# Fitting a nanobody to the strands of LSm8

A site built mostly from β-strands asks a binder to do several kinds of chemistry in a small space. On the target here, the eukaryotic U6 snRNA-associated Sm-like protein LSm8, leucine, isoleucine and tyrosine side chains lie among acidic and basic ones. A nanobody must cover the nonpolar surface while leaving the polar groups either a partner or access to water.

The target sequence: MLLSELISVITNDGRNIVGILKGFDQATNIILDESHERVYSTKEGVQQIVLGLYIIRGDNISIVGELDEDLEARLDLTELRAHPLKPVIH

The starting nanobody: EVQLVESGGGLVQPGGSLTLSCAASGFTSIPDLMAWYRQAPGKKRELVAGVTEGGSTFYMDSVKGRFTISRDNAKNSVYLQMNSLRAEDTAVYYCAAAHLSLDRRPYWGQGTLVTVSS

Backbone model:
């Protein structure tokens, strides 16, 4: 995973945070800039909540992936529907 | 009340140096991340450098090797040492602070102007 790439993070509590990877620390916390949260529902398009500078605790990370910027440019988030993810049960 | 107060901006010649300071107050615990952003006229605010509570640092490519971010956790302060300044470094510099949180937004200072001009 390269610095300055657009990444998507799924947290243990089921949030999807998208942002530009700026760094990570010794505890594997992830630092994002220009970030937003994507909120999915079955009834409305994807809501984007602006977060900006954001740090995600390493112990709250479930999945990290690089986004394909060309594919993302073709997505219409206003038309996308999905069930919200549920939190990880511990 | 949380406050971030920047200082140290001013007019400097190309090739010169400045040290920016940001004093944070009102936090119940030290911020997990402190950072400097800058915004030049007509441009988007951009992340310049950041430092975690644990001391990990990161920089935008154009300032690597010229700028050094540091923090003093006892004083709850962050500093930006800017060396070999160029005209393109002219901007308002903003201090930002964040805690590890699922729901927190960063806190911002009011900014300090750095002008690099001969």
């Amino acid at each position: 995973m390269l610095l300055s790439e657009l990444i998507s993070v799924i947290t243990n509590d089921g949030r999807n945070i998208v942002g530009i990877l700026k760094g990570f620390d010794q505890a594997t916390n992830i630092i994002l800039d220009e970030s937003h949260e994507r909120v999915y529902s079955t009834k409305e398009g994807v809501q984007q909540i602006v977060l900006g500078l954001y740090i995600i605790r390493g112990d709250n990370i479930s999945i990290v992936g690089e986004l394909d910027e060309d594919l993302e440019a073709r997505l219409d988030l206003t038309e996308l529907r999905a069930h919200p993810l549920k939190p990880v049960i511990h | 009340e949380v406050q971030l107060v920047e200082s140290g901006g001013g007019l400097v010649q190309p090739g010169g140096s400045l040290t920016l300071s940001c004093a944070a107050s009102g936090f119940t615990s030290i911020p997990d991340l402190m950072a400097w952003y800058r915004q030049a006229p007509g441009k988007k605010r951009e992340l310049v450098a950041g430092v975690t509570e644990g001391g990990s640092t990161f920089y935008m490519d154009s300032v690597k090797g010229r700028f050094t971010i540091s923090r003093d956790n006892a004083k709850n302060s962050v500093y930006l040492q800017m060396n070999s300044l160029r005209a393109e470094d002219t901007a308002v510099y903003y201090c930002a602070a964040a805690h590890l949180s699922l729901d927190r937004r960063p806190y911002w200072g009011q900014g300090t102007l750095v002008t690099v001009s001969s």

Every structure and outcome below is a prediction from a model, and none has been checked by experiment. Residues are numbered sequentially along each chain, not by an antibody convention. Each variant carries one mutation in the binder and is compared with the incumbent, the best design up to that point.

## 1. Asparagine in place of Pro106

With asparagine in place of Pro106, in the binder's CDR3 loop, the variant ranks better than the starting design. Proline rests against target Leu53 but has no hydrogen-bonding group in its side chain. Asparagine keeps that contact and adds a hydrogen bond to the backbone of Leu53.

Binder Leu102 meanwhile loses its contacts with target Arg15 and Tyr54, so the amide seems to be worth more than what is given up. This variant becomes the incumbent.

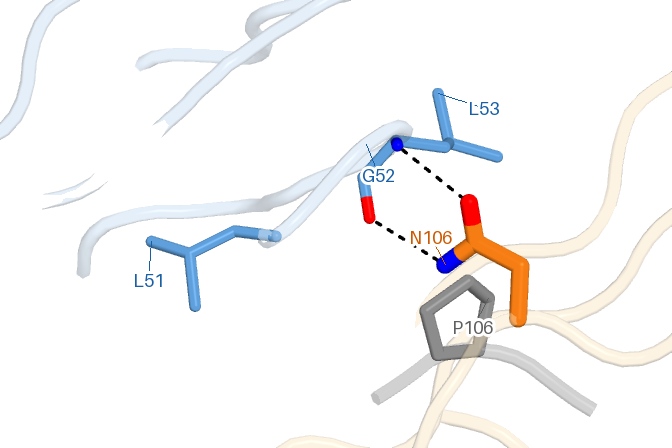
Asparagine (orange) in place of binder Pro106 (gray), with target Leu51, Gly52 and Leu53 in blue. Only one of the repeated predictions is pictured each time, with dashes for its possible hydrogen bonds; the text goes by what most predictions agree on, which may be fewer bonds.

## 2. Glutamate in place of Arg104

Glutamate in place of Arg104, also in CDR3, ranks better. The arginine has no lasting contact with the target. Glutamate forms a salt bridge with target Arg15, lies against target Leu51 and Tyr54, and hydrogen-bonds to that tyrosine.

Reversing the charge plausibly turns Arg15 from an unfavorable neighbor into a partner, enough to offset the nearby negative charge of target Glu37. The incumbent now carries both Glu104 and Asn106.

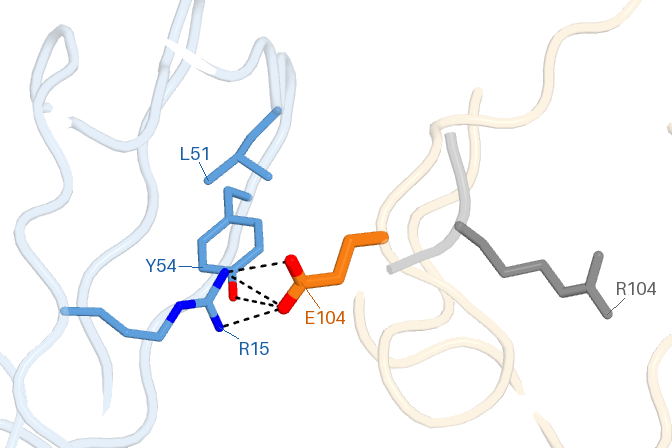
Glutamate in place of binder Arg104, with target Arg15, Leu51 and Tyr54.

## 3. Tyrosine in place of Leu33

In CDR1, tyrosine in place of Leu33 ranks far worse. Leucine sits against target Ile31 and Leu53, an aliphatic side chain on an aliphatic patch. With tyrosine, the model cannot place the nanobody reliably, so there are no new contacts to interpret. The rigid ring may simply be too large for the space. Leu33 stays.

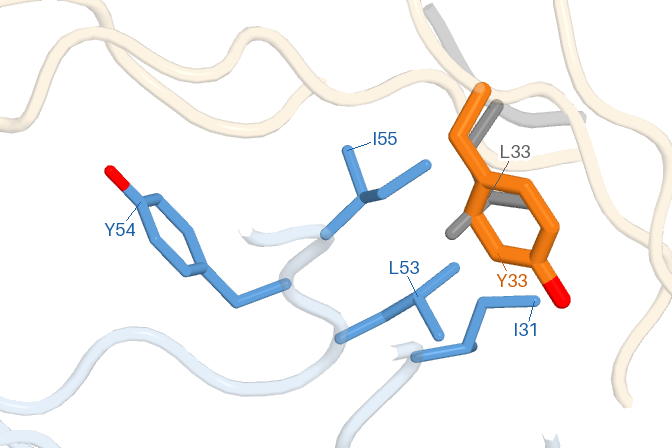
Tyrosine in place of binder Leu33, with target Ile31, Leu53, Tyr54 and Ile55.

## 4. Glutamate in place of Asn106

The variant with glutamate in place of Asn106 ranks far worse than the incumbent. Like asparagine, glutamate touches target Leu53 and hydrogen-bonds to its backbone, but the nanobody shifts on the target. Binder Glu104 loses its salt bridge to target Arg15, which pairs with binder Asp103 instead.

A longer, charged side chain probably fits poorly beside this nonpolar residue, and keeping the local hydrogen bond does not rescue it.

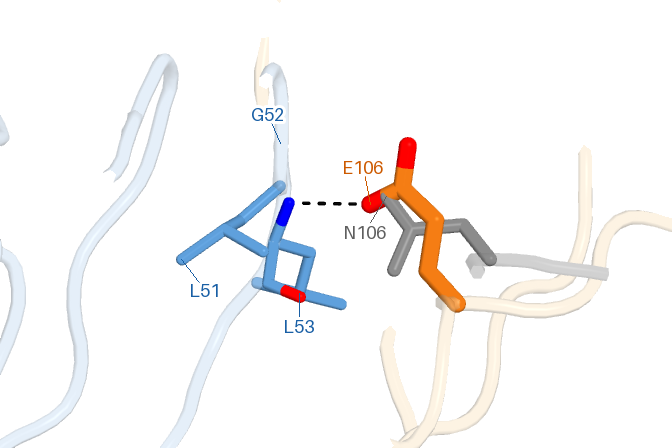
Glutamate in place of binder Asn106, with target Leu51, Gly52 and Leu53.

## 5. Threonine in place of Ser56

Threonine in place of Ser56, in CDR2, leaves the ranking about the same. Serine hydrogen-bonds to target Asp25, whereas threonine only grazes target Phe24 and Asp25. The bond apparently contributes little, as is common where water can substitute for a polar partner. The incumbent keeps its serine.

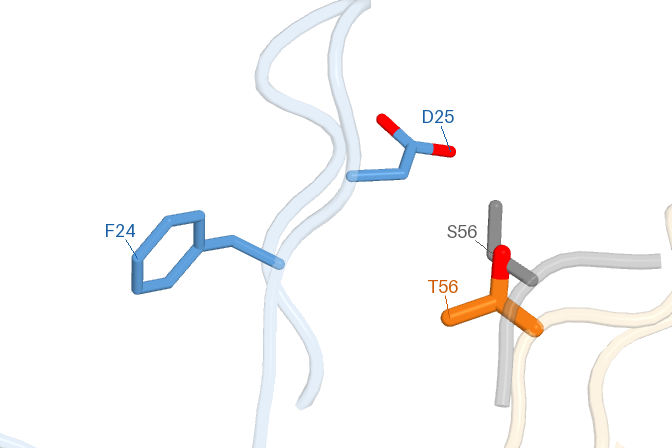
Threonine in place of binder Ser56, with target Phe24 and Asp25.

## 6. Arginine in place of Ser56

Putting arginine in place of Ser56 makes the design rank far worse. The hydrogen bond to target Asp25 gives way to simple contact with target Asp25 and Gln26, and no salt bridge forms despite the opposite charges.

Since threonine loses the same hydrogen bond harmlessly, the likelier problem is arginine's bulk or its unpaired charge. Opposite charges need suitable geometry as well as proximity.

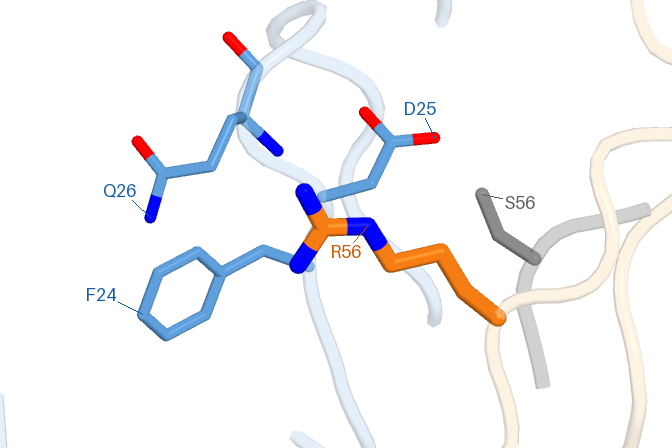
Arginine in place of binder Ser56, with target Phe24, Asp25 and Gln26.

## 7. Proline in place of Asn106

Proline in place of Asn106 restores the starting residue, now alongside Glu104, and ranks far worse. The hydrogen bond to the backbone of target Leu53 disappears, and proline only brushes target Leu51 and Leu53. The nanobody moves, and binder Asp103 again takes over the salt bridge to target Arg15 from Glu104.

This suggests that the two CDR3 positions cooperate, with Asn106 helping to hold the loop where Glu104 can reach its partner.

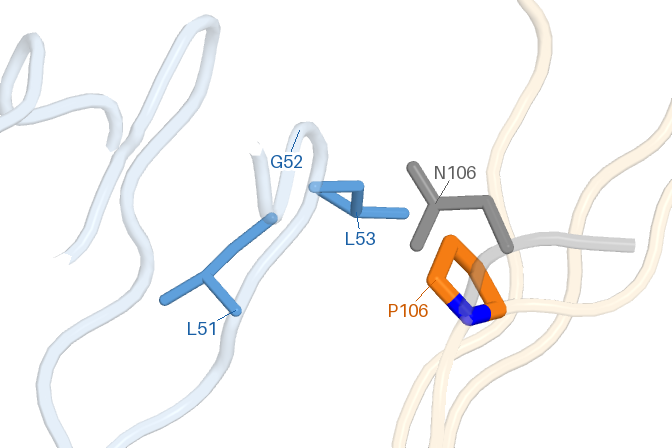
Proline in place of binder Asn106, with target Leu51, Gly52 and Leu53.

## 8. Lysine in place of Ala98

Near the base of CDR3, lysine in place of Ala98 ranks about level with the incumbent. Alanine scarcely reaches target Leu53. Lysine hydrogen-bonds to the backbone of target Leu51 and Leu53 and lies against target Tyr54, while binder Asn106 moves its hydrogen bond from the backbone of Leu53 to that of Leu51.

The new contacts may only repay the cost of confining a flexible, charged side chain. The mutation is not carried forward.

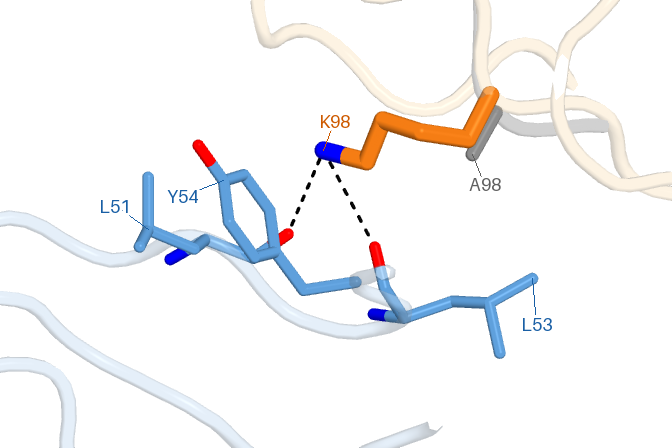
Lysine in place of binder Ala98, with target Leu51, Leu53 and Tyr54.

## 9. Aspartate in place of Asn106

Aspartate in place of Asn106 ranks far worse. The two side chains have nearly the same shape, and both contact target Leu53 and hydrogen-bond to its backbone. Nearby, binder Glu104 loses its contact with target Leu51.

Charge is the likely cause, since a carboxylate is harder to draw out of water than a neutral amide. Glutamate's result at this position fits the same reading.

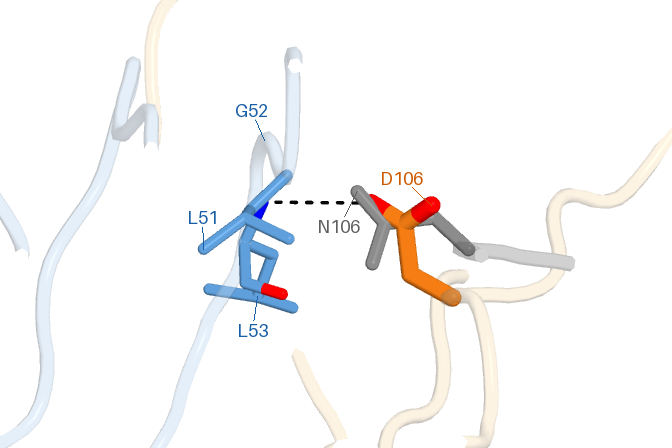
Aspartate in place of binder Asn106, with target Leu51, Gly52 and Leu53.

## 10. Tyrosine in place of Phe58

With tyrosine in place of Phe58, in CDR2, the design ranks far worse. Phenylalanine lies across target Lys22, Gly23 and Ile31, but tyrosine retains only the contact with Lys22. Because glycine has no side chain, a flat ring can approach the strand closely there. The added hydroxyl probably prevents that close seating.

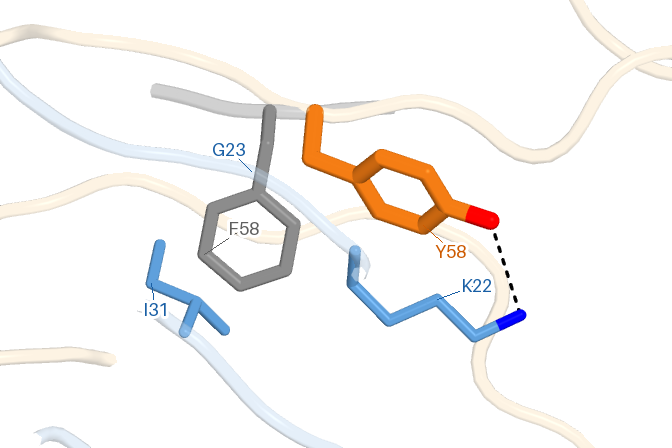
Tyrosine in place of binder Phe58, with target Lys22, Gly23 and Ile31.

## 11. Leucine in place of Thr52

The ranking is essentially unchanged by leucine in place of Thr52, another CDR2 residue. Threonine contacts target Ile55, and leucine reaches target Ile31 as well. Covering more of this nonpolar patch brings no clear gain, for reasons the contacts do not reveal. Thr52 remains in the incumbent.

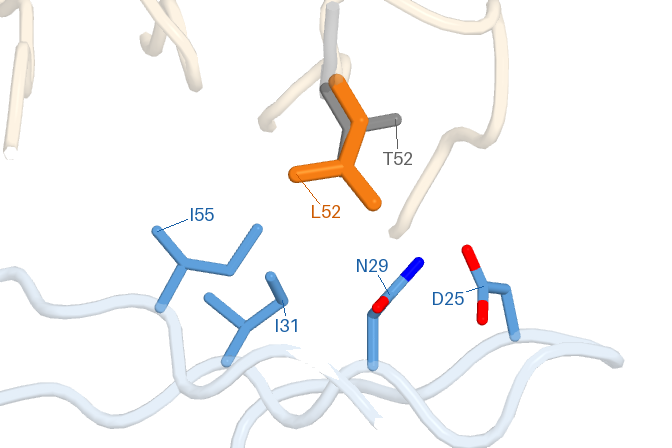
Leucine in place of binder Thr52, with target Asp25, Asn29, Ile31 and Ile55.

## 12. Glutamate in place of Phe58

Glutamate in place of Phe58 ranks far worse. Where phenylalanine covers target Lys22, Gly23 and Ile31, the glutamate variant yields no trustworthy arrangement of the complex.

A nearby lysine might seem to invite an acid, but much of a lysine side chain is hydrocarbon. Taken with the tyrosine result, this suggests that the patch calls for a nonpolar face.

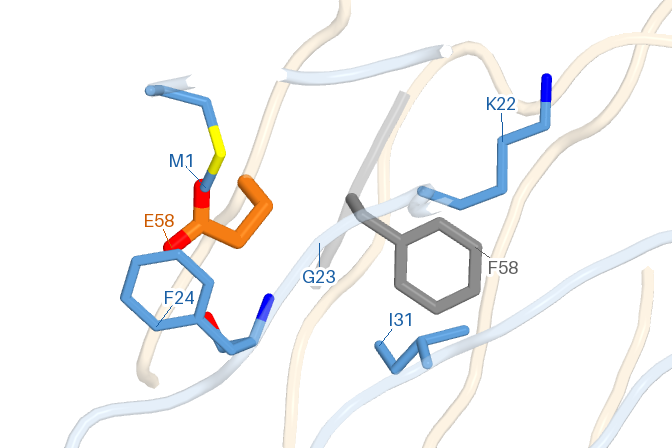
Glutamate in place of binder Phe58, with target residues including Lys22, Gly23 and Ile31.

## 13. Serine in place of Ala35

At the end of CDR1, serine in place of Ala35 ranks far worse. Alanine makes only marginal contact with target Leu53, yet with serine the model finds no dependable position for the nanobody.

So slight a contact does not explain so large an effect. One possibility is that the hydroxyl disturbs a sheltered, nonpolar spot that supports neighboring binder residues.

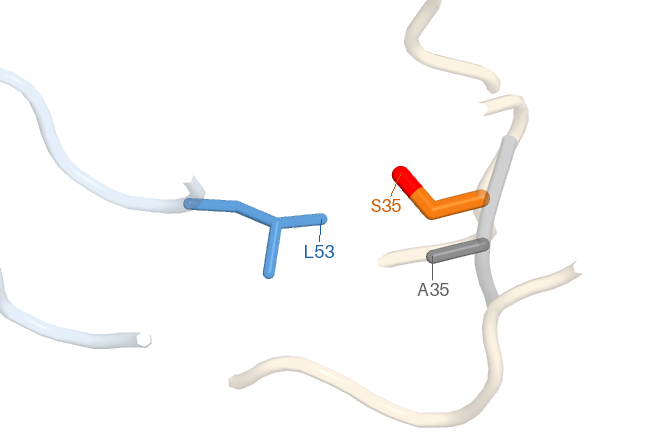
Serine in place of binder Ala35, with target Leu53.

## 14. Tyrosine in place of Glu104

The variant carrying tyrosine in place of Glu104 ranks worse. Tyrosine rests against target Arg15 and Leu51 and hydrogen-bonds to the arginine, but the salt bridge and glutamate's contacts with target Tyr54 are gone. Binder Leu100 also loses touch with Tyr54. A neutral hydrogen bond appears to be an incomplete substitute for the interactions of the carboxylate.

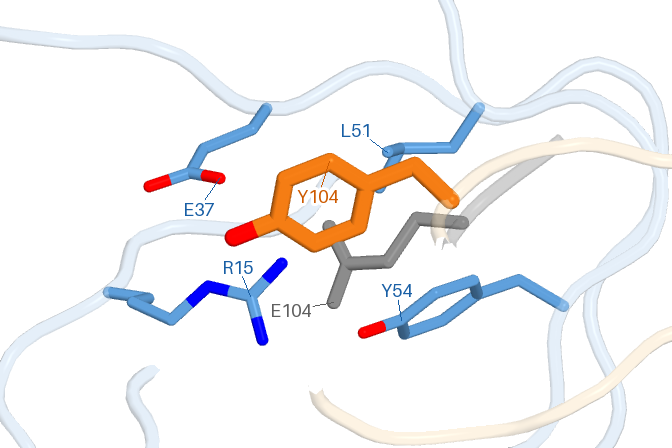
Tyrosine in place of binder Glu104, with target Arg15, Glu37, Leu51 and Tyr54.

## 15. Tyrosine in place of Leu100

Tyrosine in place of Leu100, in CDR3, ranks worse. Leucine nestles against target Tyr54 and Ile55, whereas tyrosine contacts target Ile55 and Arg57, and the nanobody settles differently. Binder Leu102 gains contact with target Arg15 and Ile17, but binder Glu104 loses both its salt bridge and its contact with target Leu51.

The larger ring seems to displace the loop, so part of the cost may be paid several residues away.

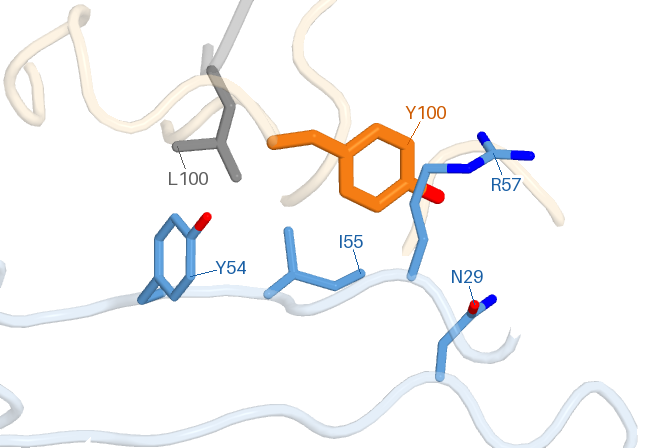
Tyrosine in place of binder Leu100, with target Asn29, Tyr54, Ile55 and Arg57.

## 16. Leucine in place of Glu104

With leucine in place of Glu104, the design ranks worse. Leucine can form neither the salt bridge nor the hydrogen bond, and it only skims target Arg15, Leu51 and Tyr54. Arginine, tyrosine and leucine all rank below glutamate here, which points to the carboxylate as the useful feature.

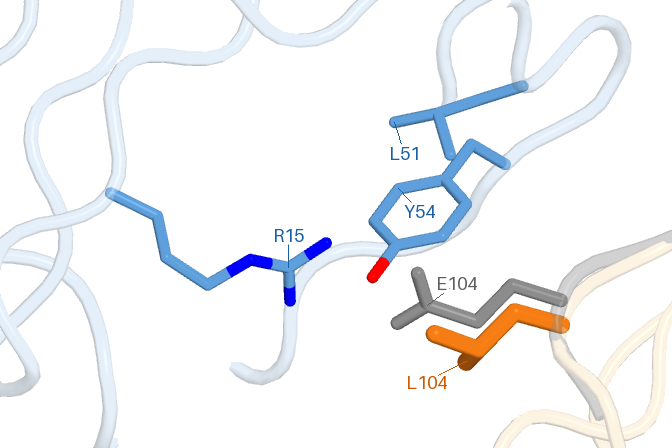
Leucine in place of binder Glu104, with target Arg15, Leu51 and Tyr54.

## 17. Tyrosine in place of Asn106

Tyrosine in place of Asn106 ranks far worse. Asparagine fits against target Leu53 and bonds to its backbone, while the tyrosine variant cannot be positioned with any certainty. Tyrosine is also neutral and able to donate a hydrogen bond, but its donor lies at the far end of a bulky ring. Size and reach probably matter here alongside charge.

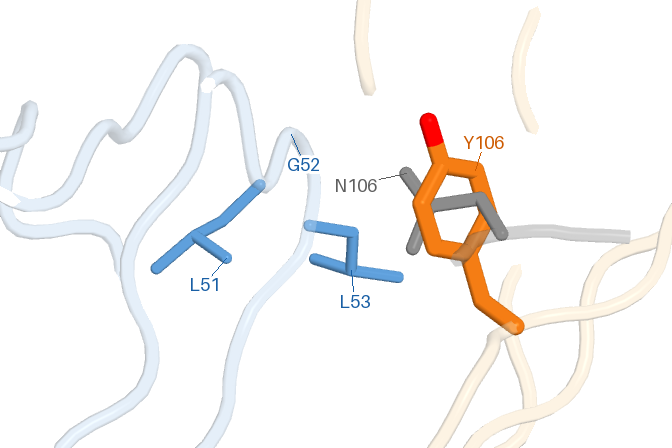
Tyrosine in place of binder Asn106, with target Leu51, Gly52 and Leu53.

## 18. Phenylalanine in place of Leu33

Phenylalanine in place of Leu33 gives a variant that ranks far worse. Leucine's fit against target Ile31 and Leu53 is replaced by a complex too uncertain to interpret, just as with tyrosine. Phenylalanine has no hydroxyl, so the shared difficulty is more likely the size and shape of the ring than polarity.

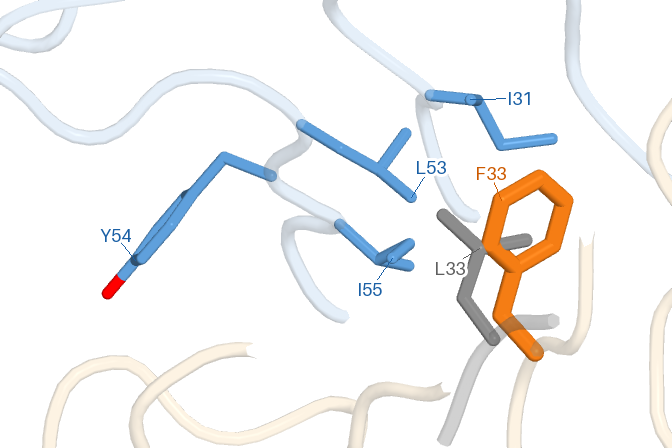
Phenylalanine in place of binder Leu33, with target Ile31, Leu53, Tyr54 and Ile55.

## The resulting design

The best design overall is variant 2, with glutamate in place of Arg104 and asparagine in place of Pro106. It ranks far better than the starting nanobody, and its interface is predicted with moderate confidence.

Its sequence: EVQLVESGGGLVQPGGSLTLSCAASGFTSIPDLMAWYRQAPGKKRELVAGVTEGGSTFYMDSVKGRFTISRDNAKNSVYLQMNSLRAEDTAVYYCAAAHLSLDERNYWGQGTLVTVSS

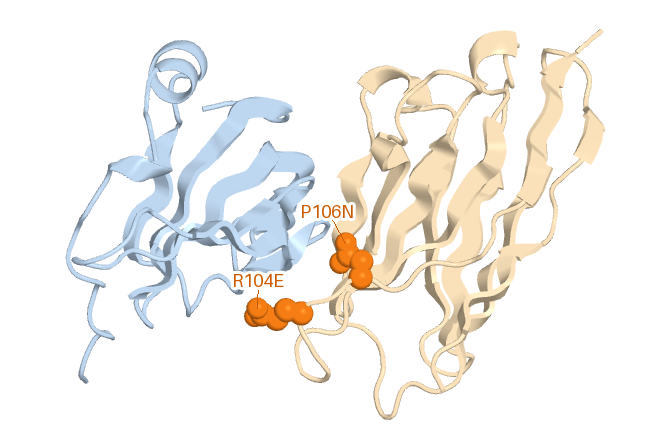
The whole final complex, with the target in pale blue, the binder in pale orange, and the side chains of binder Glu104 and Asn106 as orange spheres.

## What LSm8 wants from a binder

The predictions favor closely fitted nonpolar side chains with specific polar groups beside them. In the binder's CDR3, position 106 does best with a compact, neutral amide that hydrogen-bonds to the backbone of target Leu53. Position 104 does best with glutamate, which pairs with target Arg15 and hydrogen-bonds to target Tyr54.

For nonpolar contact, they favor binder Leu33 on target Ile31 and Leu53, binder Phe58 across target Lys22, Gly23 and Ile31, and binder Leu100 on target Tyr54 and Ile55. The binder's framework contributes too: Tyr37 hydrogen-bonds to target Asp33, Lys44 pairs with target Glu34, and Leu47 rests on target Lys22 and Asp33. No variant tests those framework positions.

The binder tolerates leucine at 52, threonine at 56 and lysine at 98, though none improves the ranking. The predictions argue against aromatic rings at 33, serine at 35, arginine at 56, added polarity at 58, tyrosine at 100, loss of the acid at 104, and acids, proline or tyrosine at 106. On this surface, even an extra hydroxyl or the exchange of an amide for an acid can carry a large predicted cost.